Alanine aminotransferase from flowering plants (Mesangiospermae) presents a site with a mixed chemical problem. Its helices and an adjoining loop place acidic and basic side chains beside nonpolar ones, so a binder must cover the greasy patches while accommodating both kinds of charge. Every structure and binding effect described here is computed, not measured.

The target sequence is: MVCSKGVLESLRRRARIMTDGFNSCRNVVCNFTEGAMYSFPQIRLPPKAIEAAKSAGKVADVFYCLKLLEATGISTVPGSGFGQKEGVFHLRTTILPAEEDMPAIMESFKKFNDEFMEQYEDHKGYSRM

The starting antibody Fv is: VH: EVQLLESGGDLIQPGGSLRLSCAASGVTVGYNSMSWVRQAPGKGLEWVSIIYVNGNTLYADSVKGRFTISRDNSKNTLYLQMHSLRAEDTAVYYCARALFAFGMDVWGKGTTVTVSS VL: DIVMTQSPSFLSASVGDRVTITCRASQGISKLLAWYQQKPGKAPKLLIQAASKLQSGVPSRFSGSGSGTEFTLTISSLQPEDFATYYCQQSLELPLTFGQGTKVEIK

The two are predicted to dock like this:
Amino acid sequence: MVCSKGVLESLRRRARIMTDGFNSCRNVVCNFTEGAMYSFPQIRLPPKAIEAAKSAGKVADVFYCLKLLEATGISTVPGSGFGQKEGVFHLRTTILPAEEDMPAIMESFKKFNDEFMEQYEDHKGYSRM
Amino acid sequence: EVQLLESGGDLIQPGGSLRLSCAASGVTVGYNSMSWVRQAPGKGLEWVSIIYVNGNTLYADSVKGRFTISRDNSKNTLYLQMHSLRAEDTAVYYCARALFAFGMDVWGKGTTVTVSS
Amino acid sequence: DIVMTQSPSFLSASVGDRVTITCRASQGISKLLAWYQQKPGKAPKLLIQAASKLQSGVPSRFSGSGSGTEFTLTISSLQPEDFATYYCQQSLELPLTFGQGTKVEIK
């Protein structure tokens, strides 16, 4: 089996699209340029989202991922792990989407994420227009 | 109505410093990736810098170390601090909102920087 | 850096003509290509994002196509208000880079 140059270049393009998409999202940080072919974004949930998760009987990262799946159909694995601050987690994807689908998927993710953060975030220090 | 309005362009000598401002309305600067793009007289467009939603910044090599992009979310204003200005920095400077996938869908009217002895 | 090359650099056409502008990338950029229109003394206006996604308020005579390294902007029936310079821009990676522009004049 031969891994073509075209396949490797496609994987690099998808990683860049995904990383830039995540860095364009509220409360999301994704490390792009340190040679990674694949990025795991860190999501920071506001306190009101953590409270909503508790009221629903769920861990906060699970709450976010279930809402994401419900709103967009995007399937992710909550990145709960050792040493994480409450409400801060790394998001993992289960399958890397095809290159042609990647911009639309990241646009859907951004729409969901920014609406979610708008719903639960205290907007202190921002000019509301 | 979405509006971006740049100011602070001036005639300045080489080696000088200048700060450009971009006042936004209808667009929240802190919730969008924001960019500076410049256009030298009679020339094409050149990307200068971006600030991501999360505050990360990146620069074109031609301005790295001399220019700093920043924002004040409480004033809904984007800035470009320019130092060590050179003749080749002479241009109209635009601020723009960058969409995901970096098409820039909202542009200001531009402010003119002229660097000349 | 990804170099963007437009052709032609200049064209003259009549109202009603079909106009095609080509943009080539020095390496594959998927469909991450934007097209802008800039009229003299004005800021650029985004026409098309993601190679073919027409922006709101842009007349349907404008269309874009392409993927990889080769892209086209087409104006199906040129109008007097379409006199402008057109730029392509790759949006895959930083630094964002623009083509050198195509100036369209109406006869």

Residues are numbered sequentially along each chain, not by an antibody convention. Binder residues are marked heavy-chain or light-chain, and their contacts are target residues.

## Variant 1

The changes are heavy-chain G30->D, Y31->T and F100->W, with light-chain L92->I. Heavy-chain G30 grazes Y126, Y31 contacts R26, H123 and Y126, and F100 lies against D20, G21, P103, M106 and E107. Light-chain L92 rests on R13.

Taken together, these changes may well make binding far weaker than in the starting design. No reliable pose emerges, so contacts cannot explain the loss.

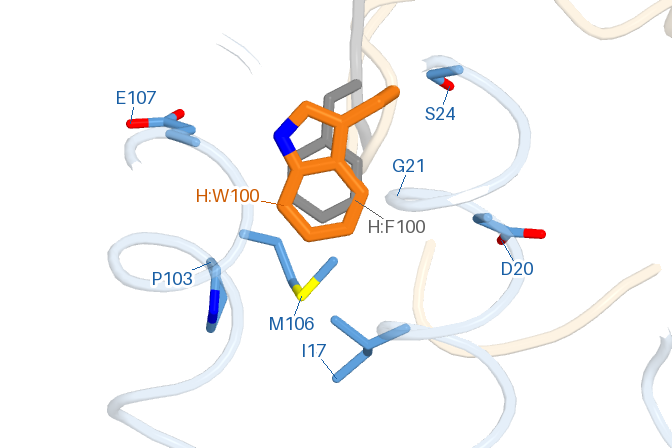
Heavy-chain F100->W near target D20, P103, M106 and E107, with the old side chain gray, the new one orange and target residues blue. In every panel, a dashed line is a polar contact in that particular model; only those that persist from model to model count as bonds in the text.

## Variant 2

Heavy-chain S33->N replaces a serine that only brushes target S24.

The variant shows better predicted binding and becomes the running best. The asparagine packs against S24 and hydrogen-bonds to it, while heavy-chain Y52 gains packing on D20. The longer amide probably spans a gap that serine cannot.

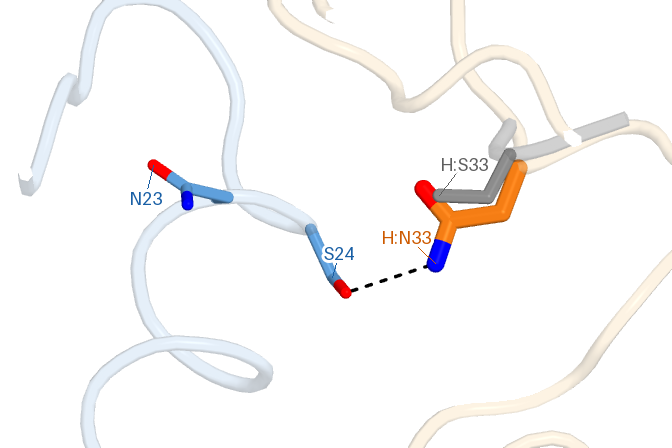
Heavy-chain S33->N beside target N23 and S24.

## Variant 3

Heavy-chain V29->F accompanies light-chain E93->S. The valine has no lasting target contact, whereas the glutamate packs on R16 and forms a salt bridge with it.

Were the binder to take on both, the expected result would be little change in binding, so neither is kept. The phenylalanine finds no partner, the serine scarcely reaches R16, and some heavy-chain contacts with H123 and Y126 disappear. The salt bridge seems dispensable, perhaps because water competes for exposed charges.

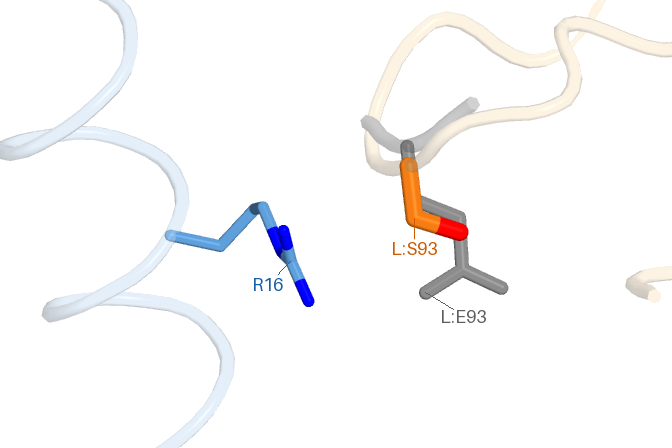
Light-chain E93->S beside target R16.

## Variant 4

Heavy-chain G30->V and N56->W replace residues that lightly touch Y126 and N23, respectively.

With these changes, predicted affinity roughly holds, and the running best stands. The valine makes no steady contact, while the tryptophan spreads over target N23, V29, C30 and N31. That added surface may be offset by heavy-chain contacts lost at H123, Y126 and S127.

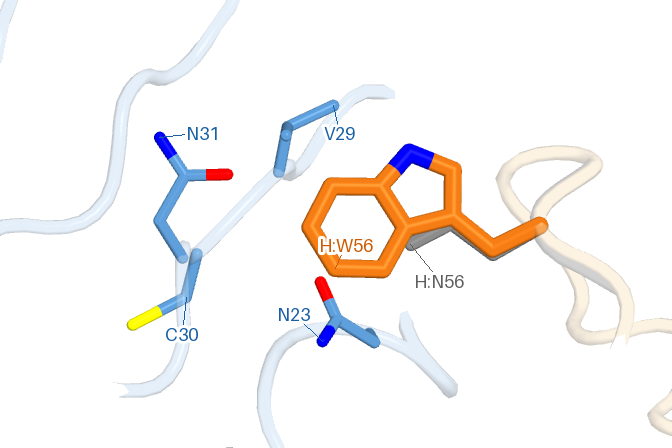
Heavy-chain N56->W with target N23, V29, C30 and N31.

## Variant 5

Heavy-chain G26->Q, T28->I and N33->S join light-chain L32->R. Heavy-chain G26 skims M129, T28 skims Y126 and S127, and N33 hydrogen-bonds to S24. Light-chain L32 covers I17 and P103.

The combination is strongly unfavorable for modelled binding and is discarded. The glutamine and isoleucine make no lasting contact, the S24 hydrogen bond vanishes, and the arginine hardly meets I17. Undoing the earlier gain and placing charge by a nonpolar patch may both contribute.

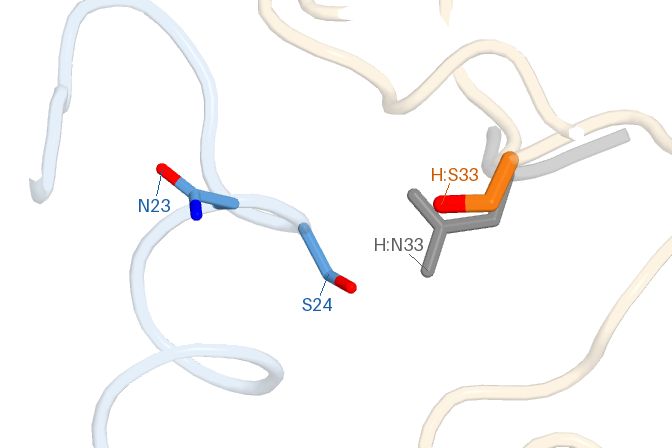
Heavy-chain N33->S beside target N23 and S24.

## Variant 6

Heavy-chain F100->S removes the ring lying across D20, G21, P103, M106 and E107. Light-chain S30->L removes a hydrogen bond to E99.

In the prediction, this variant looks neither better nor worse than the running best, and it is not kept. The new serine hydrogen-bonds to E107 and touches K110, while the leucine packs on E99. The new contacts may compensate for the old, suggesting that the ring is not essential.

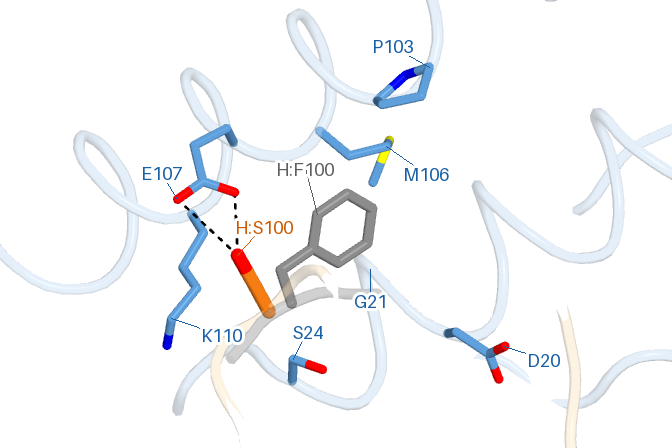
Heavy-chain F100->S among target D20, P103, M106, E107 and K110.

## Variant 7

Heavy-chain Y52->R is paired with light-chain L92->K. The tyrosine hydrogen-bonds to D20 and packs on D20 and N23, and the leucine contacts R13 and I17.

This variant may well bind far less tightly than the running best and is dropped. The modelled pose shifts. The arginine forms a salt bridge with D20 but also lies against R16, and the lysine sits close to R13. Adding positive charge beside these target arginines plausibly costs more than the salt bridge returns.

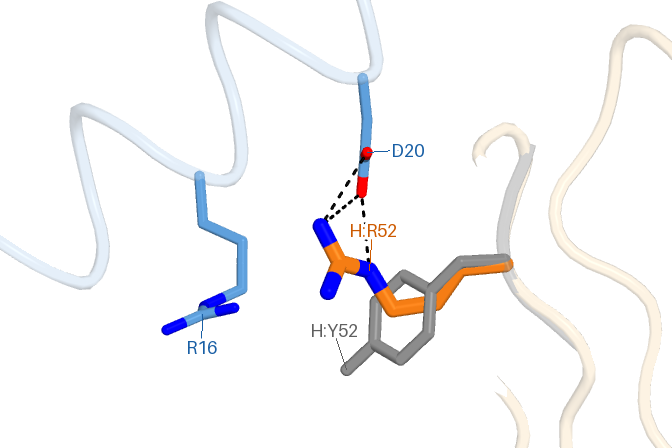
Heavy-chain Y52->R with target R16 and D20, the old binder laid onto the variant's pose.

## Variant 8

Heavy-chain L99->Y replaces a residue with no steady contact, and light-chain S30->L again removes the hydrogen bond to E99.

The variant shows essentially unchanged predicted binding, so the running best stays. The tyrosine reaches E107 and K110, and the leucine again rests on E99. Packing against flexible, charged side chains may be worth little here.

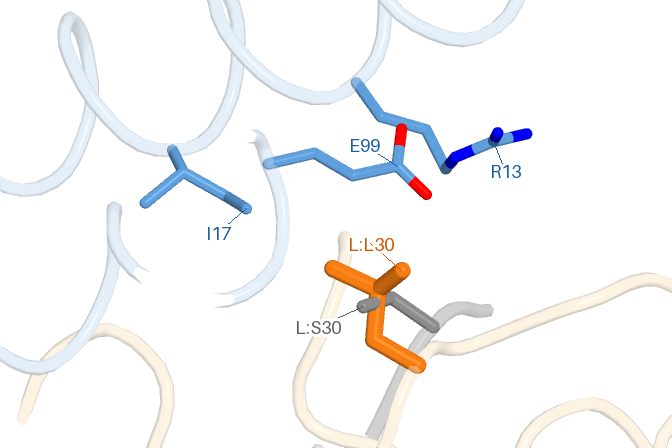
Light-chain S30->L near target R13, I17 and E99.

## Variant 9

Light-chain L32->F enlarges the residue covering I17 and P103.

Were the binder to adopt it, the predicted result would be a loss of binding, so leucine remains. The ring touches the same residues, but heavy-chain Y31 loses its hydrogen bond to H123 and light-chain E93 its packing on R16. The bulkier side chain may nudge the binder out of register.

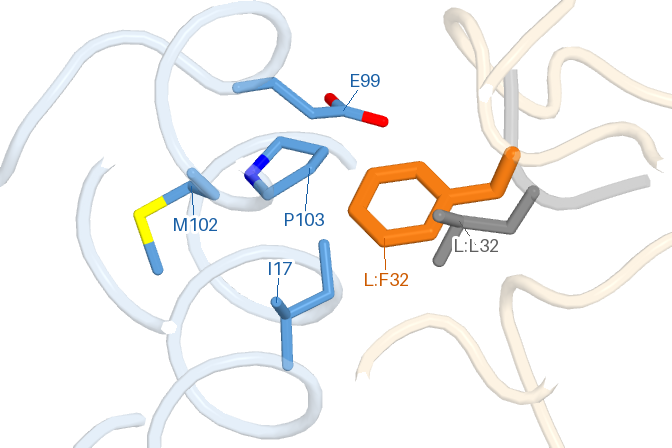
Light-chain L32->F near target I17, E99, M102 and P103.

## Variant 10

Heavy-chain T28->P and Y31->R come together. The threonine grazes Y126 and S127, while the tyrosine hydrogen-bonds to R26 and H123 and packs on R26 and Y126.

As a result of the pair, computed affinity increases, and both enter the running best. The proline has no steady contact. The arginine packs on R26, despite their like charges, and forms a salt bridge with E118. That pairing may outweigh the framework contacts lost at target G125, Y126 and S127, although neither change is tested alone.

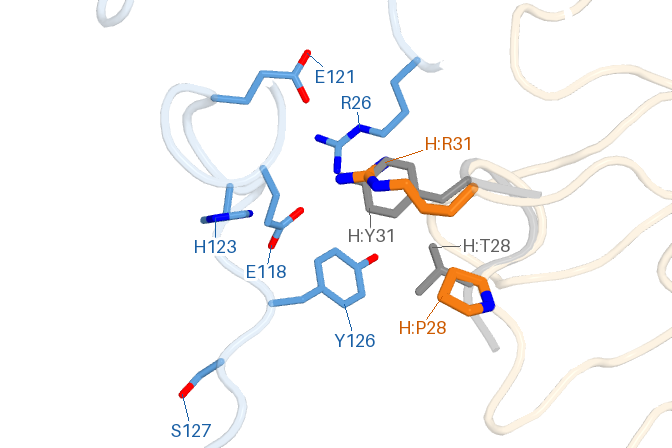
Heavy-chain Y31->R and T28->P near target R26, E118, H123 and Y126.

## Variant 11

The changes are heavy-chain R31->G, N33->S and N54->I, with light-chain G28->Y. Heavy-chain R31 contacts R26 and E118, N33 bonds to S24, and N54 hydrogen-bonds to N23 and the V28 backbone while packing on V29. Light-chain G28 brushes R13.

The set is predicted to be highly unfavorable for binding and is rejected. No dependable pose is found. Stripping several polar contacts at once is a plausible cause, but the blame cannot be divided.

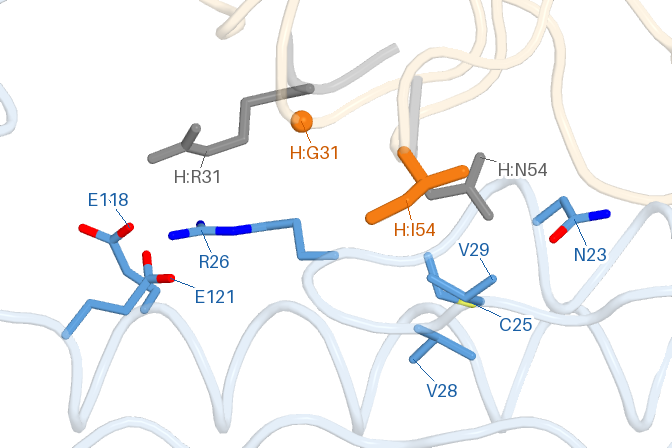
Heavy-chain N54->I and R31->G near target N23, R26, V28, V29 and E118.

## Variant 12

Heavy-chain P28->T, F100->L and G103->A accompany light-chain S91->G. Only the phenylalanine has steady contacts, with target D20, G21, P103, M106 and E107.

The modelled variant looks like a better binder, and all four changes carry forward. The leucine packs on M106, E107 and K110, while the other new residues make no lasting contact. Its branched side chain may suit the methionine and the hydrocarbon stems of the charged residues, though the other changes could help by reshaping loops.

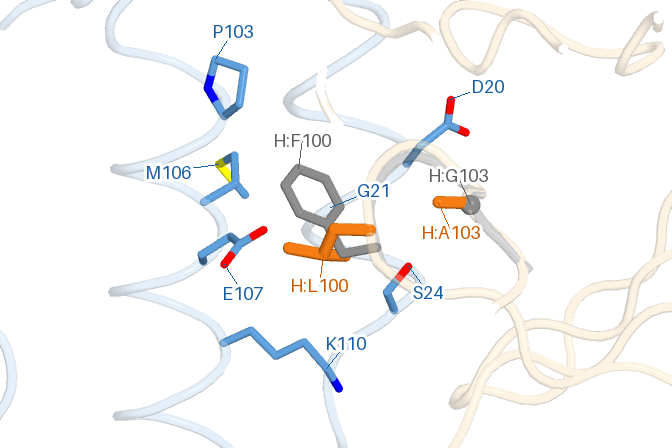
Heavy-chain F100->L and G103->A near target M106, E107 and K110.

## Variant 13

Heavy-chain R31->K, Y52->D and L100->E join light-chain E93->R. The old residues contact, in order, R26; D20 and N23; M106, E107 and K110; and R16.

Together, these changes may well weaken binding greatly, and none is kept. No trustworthy pose results. Repulsion is a reasonable guess, since the earlier pose would put aspartate by D20, glutamate by E107 and arginine by R16.

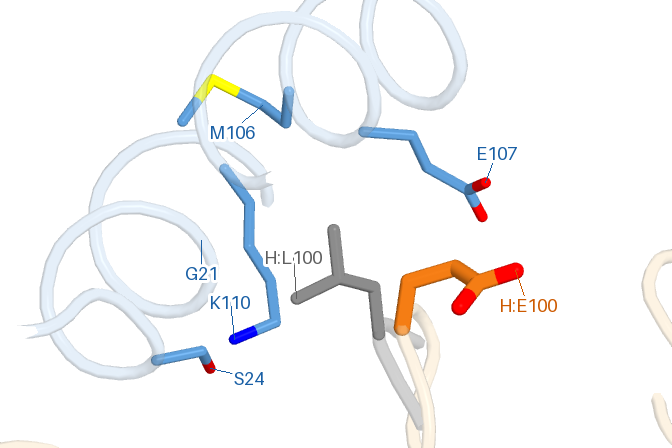
Heavy-chain L100->E near target M106, E107 and K110, with the variant laid onto the earlier design's pose.

## Variant 14

Heavy-chain G26->M, T28->H and V53->E come with light-chain L94->D. The glycine and threonine lack steady contacts, the valine packs on S24, C25 and R26, and the leucine grazes R16.

The variant shows poorer predicted binding and is set aside. The methionine brushes M129 and the aspartate R16, while the histidine packs on Y126 and M129 and hydrogen-bonds to the S127 backbone. The glutamate forms a salt bridge with K110 but approaches D114 and leaves C25. Placing charge at this close-packed position may cancel the gains.

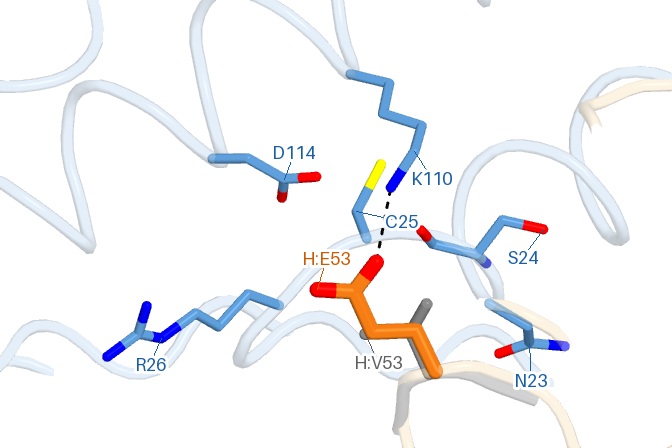
Heavy-chain V53->E among target S24, C25, R26, K110 and D114.

## What the target favors

Variant 12 is the best overall, with a confidently modelled interface and far better predicted binding than the start. It carries heavy-chain Y31->R, S33->N, F100->L and G103->A, with light-chain S91->G.

Its sequence is: VH: EVQLLESGGDLIQPGGSLRLSCAASGVTVGRNNMSWVRQAPGKGLEWVSIIYVNGNTLYADSVKGRFTISRDNSKNTLYLQMHSLRAEDTAVYYCARALLAFAMDVWGKGTTVTVSS VL: DIVMTQSPSFLSASVGDRVTITCRASQGISKLLAWYQQKPGKAPKLLIQAASKLQSGVPSRFSGSGSGTEFTLTISSLQPEDFATYYCQQGLELPLTFGQGTKVEIK

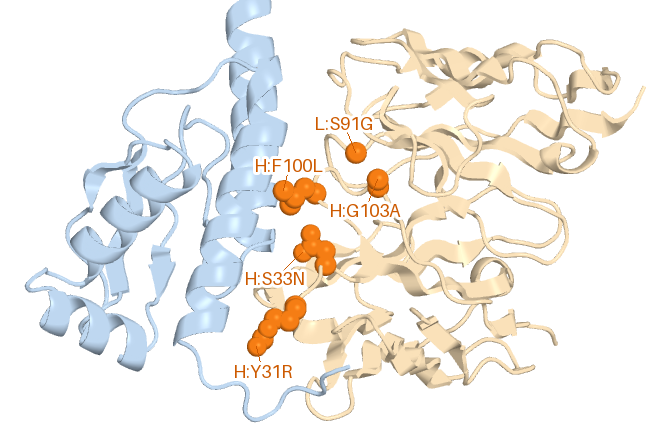
The final complex, with the target pale blue, the binder pale orange and side chains that differ from the start as orange spheres.

The predictions favor neutral hydrogen-bonding side chains at the center: heavy-chain N33 for S24, Y52 for D20, and N54 for N23 and the V28 backbone. Heavy-chain R31 lies against R26, although its E118 salt bridge does not persist in the final model. Nonpolar packing comes from heavy-chain V53 at C25, L100 at M106 and F102 at D20, and from light-chain L32 and L92 at I17. Serine also appears tolerated at heavy-chain 100 and light-chain 93.

The predictions argue against enlarging light-chain L32 to phenylalanine and, less directly, against removing the central amides. Variants that put charge at heavy-chain 52, 53 or 100, or light-chain 32 or 92, all fare worse, though each carries other changes. On this mixed surface, a side chain that reaches an opposite charge can easily meet a like one too.